The binder covered a largely helical face of a STAS/SEC14 domain-containing protein from Pseudomonadota, where tryptophans and aliphatic side chains lay beside a few charged residues.

Target sequence: MITINQESNNLVIAMVLSEFTLADFKELEKAADYALQSQDKASLLIDLSDMLGFTVDVAWEEIRFARQHAKDFDRIAVVTDDQWVQWSTWLARIFTDAEMQVFDDYVTALAWVQKG

Starting minibinder, 66 residues: MTPPDKFRELAKDAKSPIEIFDAAIEVFEEVKRDAEAANSEAAFQRNGFDRLQALVEVMQDFDANQ

The two are predicted to dock like this:
Amino acid sequence: MITINQESNNLVIAMVLSEFTLADFKELEKAADYALQSQDKASLLIDLSDMLGFTVDVAWEEIRFARQHAKDFDRIAVVTDDQWVQWSTWLARIFTDAEMQVFDDYVTALAWVQKG
Amino acid sequence: MTPPDKFRELAKDAKSPIEIFDAAIEVFEEVKRDAEAANSEAAFQRNGFDRLQALVEVMQDFDANQ
């Protein structure tokens, strides 16, 4: 289950609870694409700290999404303590110009992603 | 050939991370086909994560040689 909010500075905040499904990821993609219709760049905060599980196709789709939007994001913050998410985020960073960082704390991630 | 050996060979000759990633996508599609043939979600999850770990290892080796 995913909850998505858009902030006034073109920041999309997503919070995943319980299972992160491919359908949830596609909702995040739609929100990002909508934010990009009005501006060249958007920023993302993806809070996975309350996620209980995800499927392998979500991990691969995250990387594909970063490659597809290589120049579309300014900052991407991911909140997690899951080793697989940290590895997939590291891979996605290779394919995007965005500054991507992983955090274990929502408040720190929010402060970082709002810079600039 | 196992996925780690394939990725190490690609890292030696690869000119960019894109070449490695495209090969990794082909390997992942094989995992999907094999899991569908076996009608096994467990095999899809297990083998898919094994390939992701192999990709991470190959990319780390590529990055270390830059």

All structures and outcomes were computed predictions, and none was measured. Each step altered the template, the best design up to that point, whose second and third helices faced the target. Substituted positions belong to the binder, and the residues they contacted to the target.

Step 1 combined Q45I and V56I. Gln45 had hydrogen-bonded to the backbone of target Val56, while the binder's own Val56 rested on Trp87 and Leu91. In the model, the pair rendered the binder less sticky toward the target. No reliable complex emerged. Isoleucine's side chain cannot hydrogen-bond, which may have contributed.

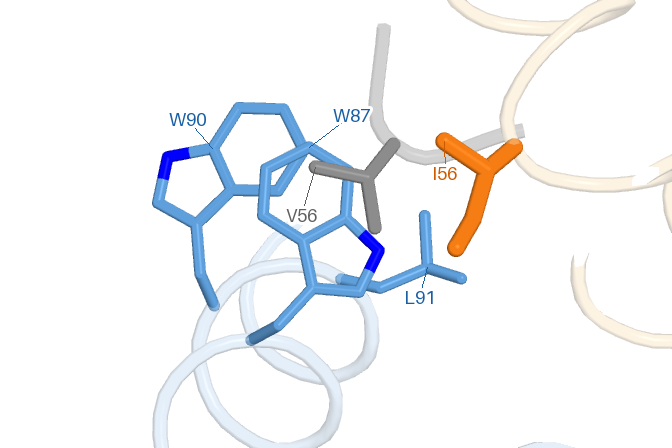
Binder substitution V56I, with the old side chain gray, the new one orange, and target Trp87, Trp90 and Leu91 blue. Here and below, any dashes link polar atoms that lie close in one sampled model; only those that persist from model to model count as bonds in the text.

Step 2 introduced R51W and L52I, where Arg51 had grazed Trp60 and Leu52 had contacted Trp60 and Trp84. The computed effect on binding was unfavorable. The binder could not be placed confidently; added bulk at 51 or altered branching at 52 may have fitted poorly.

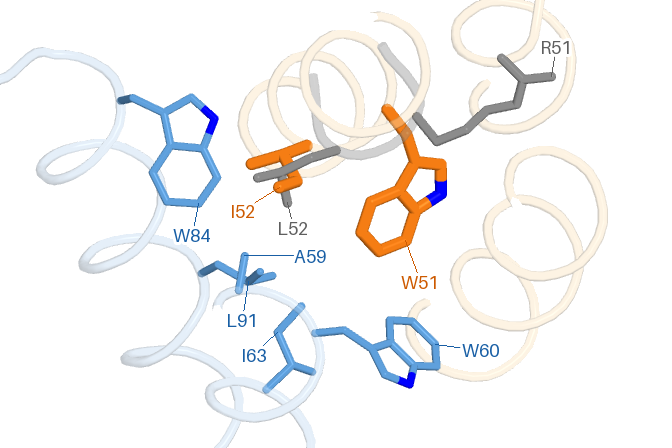
L52I and R51W near target Trp60, Trp84 and Leu91.

In step 3, F28Y and F49R changed two rings bordering target Val56: Phe28 had also touched Trp60, and Phe49 had reached Phe54 and Trp84. With both in place, the target was predicted to be engaged worse than by the template. The pose was uncertain, and neither substitution could be singled out.

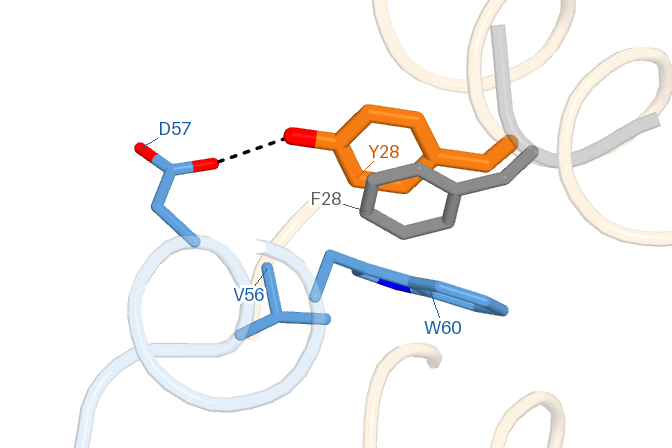
F28Y beside target Val56, Asp57 and Trp60.

Step 4 paired I18D with Q53G. Ile18 had only skimmed Arg67 and Phe95, whereas Gln53 had lain against Trp84 and Trp87. The variant's predicted affinity increased greatly, and it became the template. Asp18 formed a salt bridge with Arg67, and Gly53 scarcely reached Trp84. Charge pairing, extra room for the tryptophans, or both could account for the gain.

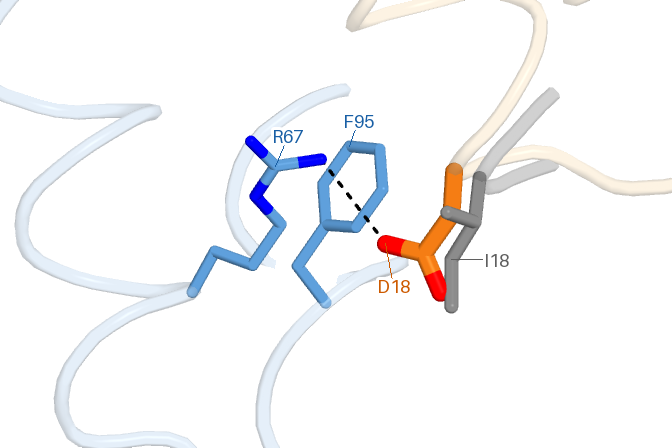
I18D with target Arg67 and Phe95.

Step 5 tested F21W and F28V. Phe21 had nestled among Trp60, Ile63, Arg64, Arg67 and Phe95, and Phe28 against target Val56, Asp57 and Trp60. These substitutions left the modelled binder far less sticky. No dependable pose was obtained, but tryptophan may have crowded one site while valine underfilled the other.

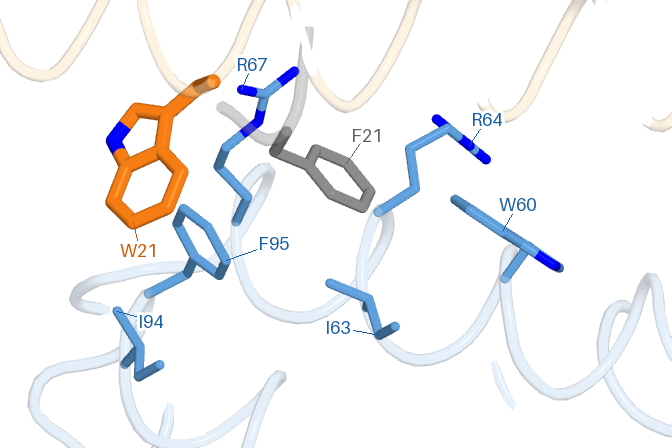
F21W, overlaid on the earlier pose, among target Trp60, Ile63, Arg67 and Phe95.

In step 6, F44V and F49S replaced Phe44, which had covered target Val56 and Asp57, and Phe49, next to target Phe54, Val56 and Trp84. The prediction for binding was strongly unfavorable. The complex was poorly defined, plausibly because two small side chains left target Val56 too exposed.

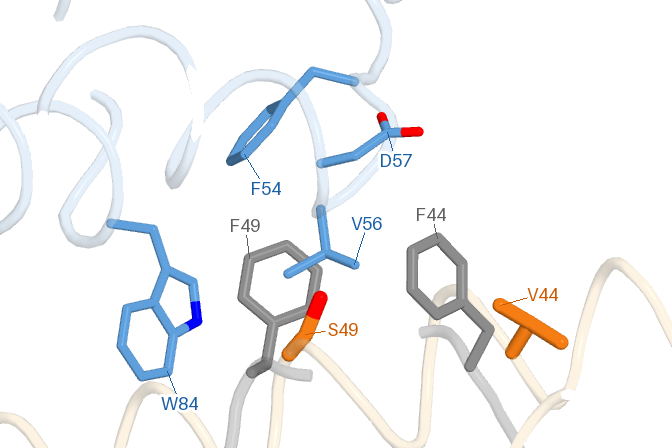
F49S and F44V, overlaid on the earlier pose, with target Phe54, Val56, Asp57 and Trp84.

Step 7 introduced I25D and D63L. Ile25 had leaned on Trp60, and Asp63 had lacked a steady partner. The variant was predicted to engage the target better than the template, which it replaced. Asp25 hydrogen-bonded to Trp60 and formed a salt bridge with Arg64, while Leu63 met Trp90. Binder Gln45 gained a hydrogen bond to Asp57, although Phe28 and Phe44 lost packing. A carboxylate suits an indole NH beside an arginine, and leucine suits an aromatic face, so either may have helped.

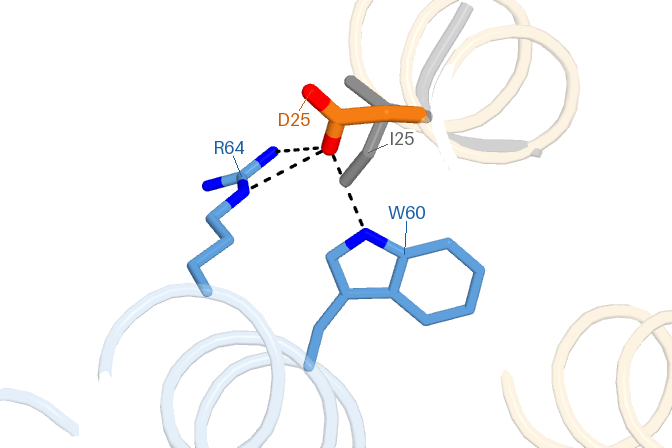
I25D with target Trp60 and Arg64.

Step 8 made D25P and R51P, replacing the aspartate linked to Trp60 and Arg64 and the arginine at the fringe of Trp60. Computed affinity decreased sharply. Both prolines touched Trp60, and Pro51 also reached target Val56 and Trp84, but Arg64 lost its salt bridges from binder positions 25 and 29. Proline, lacking a backbone NH, probably also disturbed both helices.

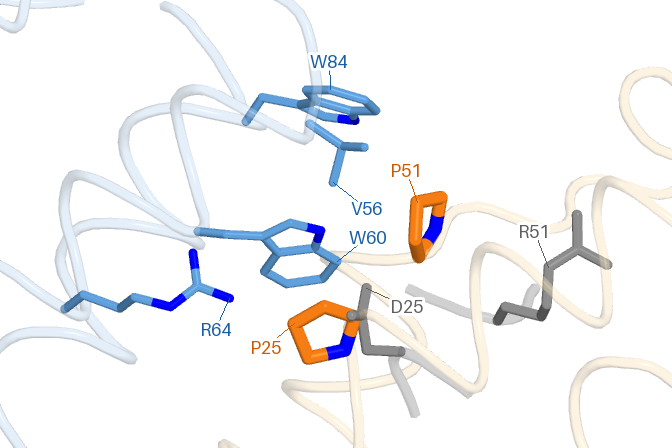
D25P and R51P near target Trp60, Arg64 and Trp84, with the old binder overlaid on the new pose.

Step 9 combined F49R and R51L. Phe49 had contacted target Phe54, Val56 and Trp84, and Arg51 had brushed Trp60. The pair made the binder stickier in the prediction and was carried forward. Arg49 kept the ring's partners and added a hydrogen bond to the Phe54 backbone, Leu51 settled on Trp60, and binder Phe28 and Phe44 regained their packing, though Gln45 lost its bond to Asp57. Either substitution could have supplied the gain. Arginine's acceptance here suggested that F28Y, or the different template, lay behind the loss in step 3.

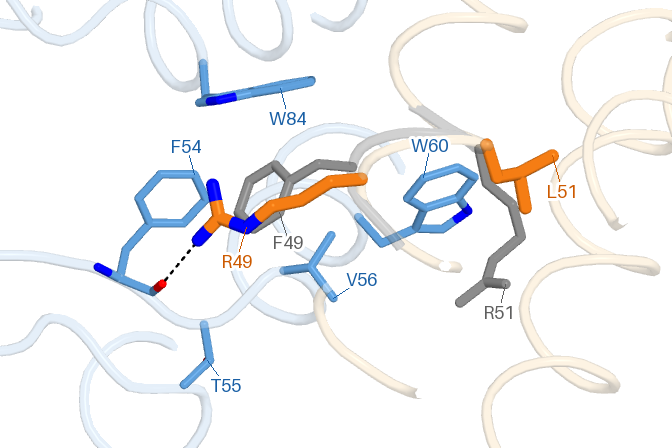
F49R and R51L with target Phe54, Val56, Trp60 and Trp84.

In step 10, E29I and G48V replaced Glu29, a salt-bridge partner of Arg64, and Gly48, which had hardly reached target Val56 and Trp60. The modelled effect on binding was unfavorable. Ile29 only grazed Arg64. Val48 pressed on target Val56, but binder Phe28 lost that contact and Arg49 released Phe54. The missing charge pair or crowding by valine may have been responsible.

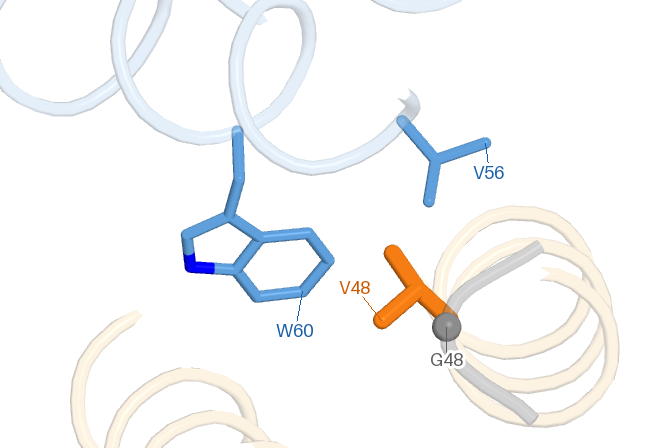
G48V beside target Val56 and Trp60.

Step 11 tested A24E and L52V. Both original residues had adjoined Trp60, and Leu52 also Trp84. Predicted engagement of the target was far worse than with the template. Glu24 still touched Trp60, but Val52 kept only Trp84, and binder Arg49 and Leu51 lost packing. A charge against the ring and a shortened side chain at 52 may both have spoiled the enclosure of Trp60.

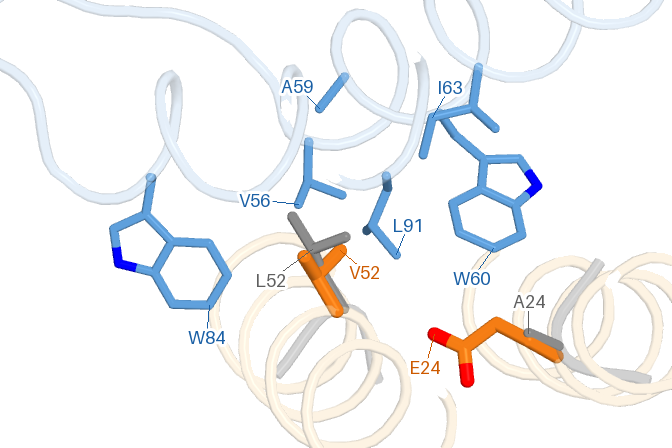
L52V and A24E around target Trp60 and Trp84.

Step 12 paired F21Y, in the site between Trp60 and Phe95, with L63F, where leucine had touched Trp90 and Ile94. The variant's expected affinity decreased. Phe63 retained both partners, whereas Tyr21 lost Arg64, and binder Asp25 and Leu52 gave up their hydrogen bond and packing with Trp60, respectively. Either larger side chain might have shifted the fit.

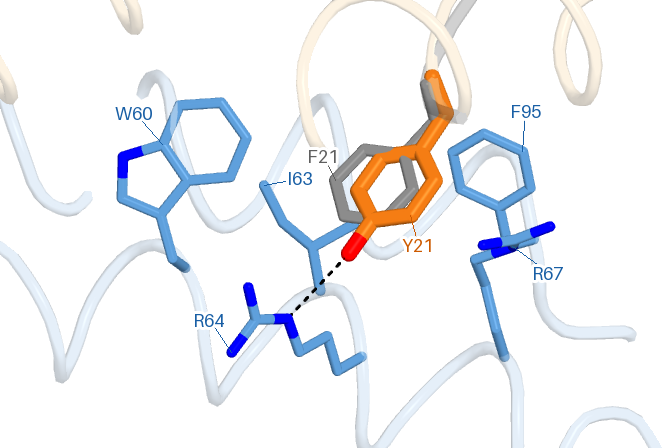
F21Y among target Trp60, Ile63, Arg64, Arg67 and Phe95.

Step 13 introduced P17L and L51F. Pro17 had sat on Ile94 and Phe95, and Leu51 on Trp60. In the model, the binder became far less sticky. Phe51 still met Trp60, but Leu17 held only Ile94, and nearby binder residues lost contacts, including the salt bridge from Asp22 to Arg67. This suggested a loosening at that end of the second helix, although bulk at 51 could also have mattered.

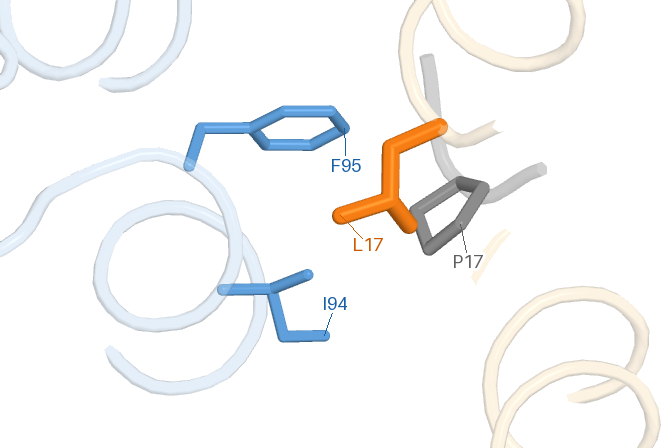
P17L beside target Ile94 and Phe95.

In step 14, A24K and D25Y replaced Ala24, which had abutted Trp60, and Asp25, which had bonded to Trp60 and Arg64. The computed verdict on binding was strongly unfavorable. No trustworthy pose resulted. Two large residues may have crowded Trp60, and the more positive charge probably suited the target's arginines poorly.

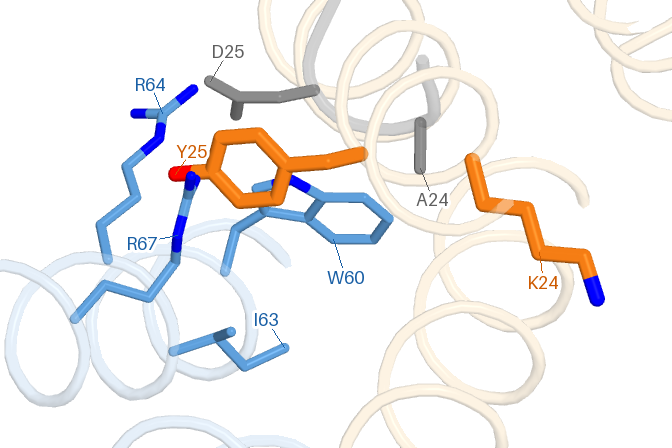
D25Y and A24K, overlaid on the earlier pose, with target Trp60, Arg64 and Arg67.

Step 15 made R49M and L52S. Arg49 had held the Phe54 backbone, and Leu52 had spanned Trp60 and Trp84. With these in place, the target was expected to be engaged less well than by the template. Met49 kept target Val56 and Trp84 but lost Phe54, and Ser52 touched only Trp84. Both the missing hydrogen bond and the reduced nonpolar cover were plausible causes.

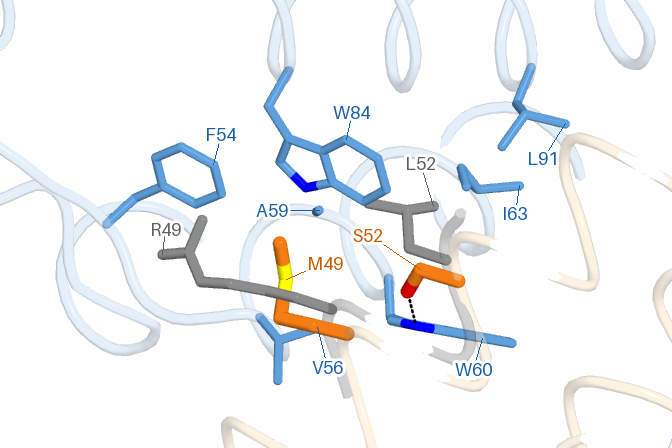
R49M and L52S with target Phe54, Val56, Trp60 and Trp84.

Step 16 combined F21E and L52F, changing the ring that had stretched from Trp60 to Phe95 and the leucine against Trp60 and Trp84. Predicted affinity decreased. Phe52 added Ala59, Ser88 and Leu91 to its contacts, but Glu21 lost Trp60 and Arg64, and binder Asp25 left both for Arg67. The wider contact at 52 apparently did not offset the lost ring, or itself disturbed the fit.

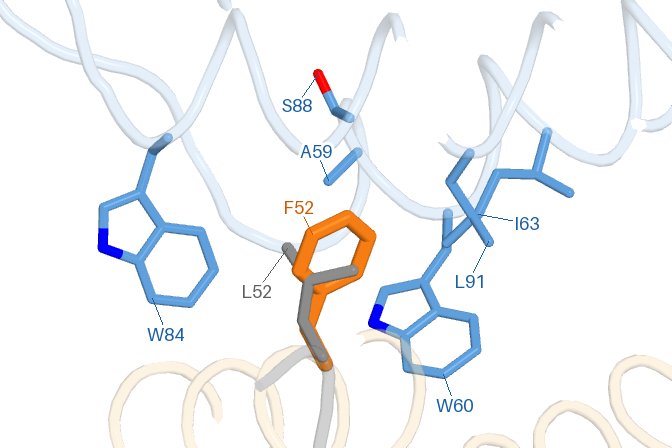
L52F among target Ala59, Trp60, Trp84, Ser88 and Leu91.

The best design overall was that of step 9, carrying I18D, I25D, F49R, R51L, Q53G and D63L. It ranked far above the start, with a confidently predicted interface.

Final sequence: MTPPDKFRELAKDAKSPDEIFDAADEVFEEVKRDAEAANSEAAFQRNGRDLLGALVEVMQDFLANQ

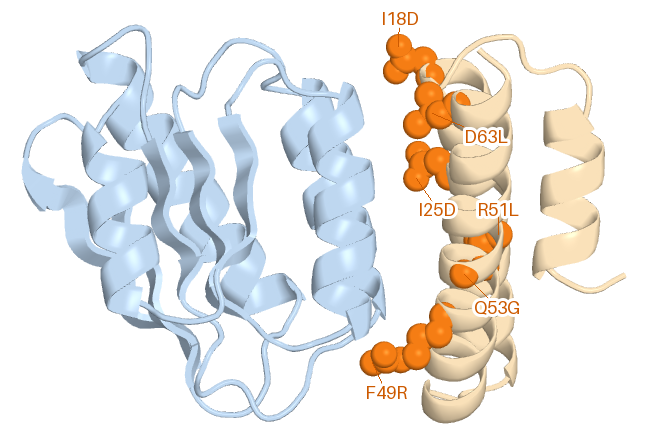
The final complex, with the target pale blue, the binder pale orange and side chains differing from the start as orange spheres.

Because substitutions came in pairs, preferences at single positions remained inferences. The predictions favored a close nonpolar enclosure of target Trp60 by binder Phe21, Ala24, Phe28, Leu51, Leu52 and Leu55. Beside it they favored acidic residues, at 18 and 22 for target Arg67 and at 25 and 29 for Arg64. Binder Gln45 and Arg49 provided hydrogen bonds to the target backbone, near the packing of Phe44, while binder Pro17, Val56, Met59 and Leu63 covered the hydrophobic stretch from target Trp87 to Phe95. Glycine sufficed at 48 and 53. The predictions argued against prolines at 25 and 51, long charged residues at 24, large rings at 51, and replacement of Pro17, Phe21, Phe28 or Leu52, even by the similar side chains tried at the last three.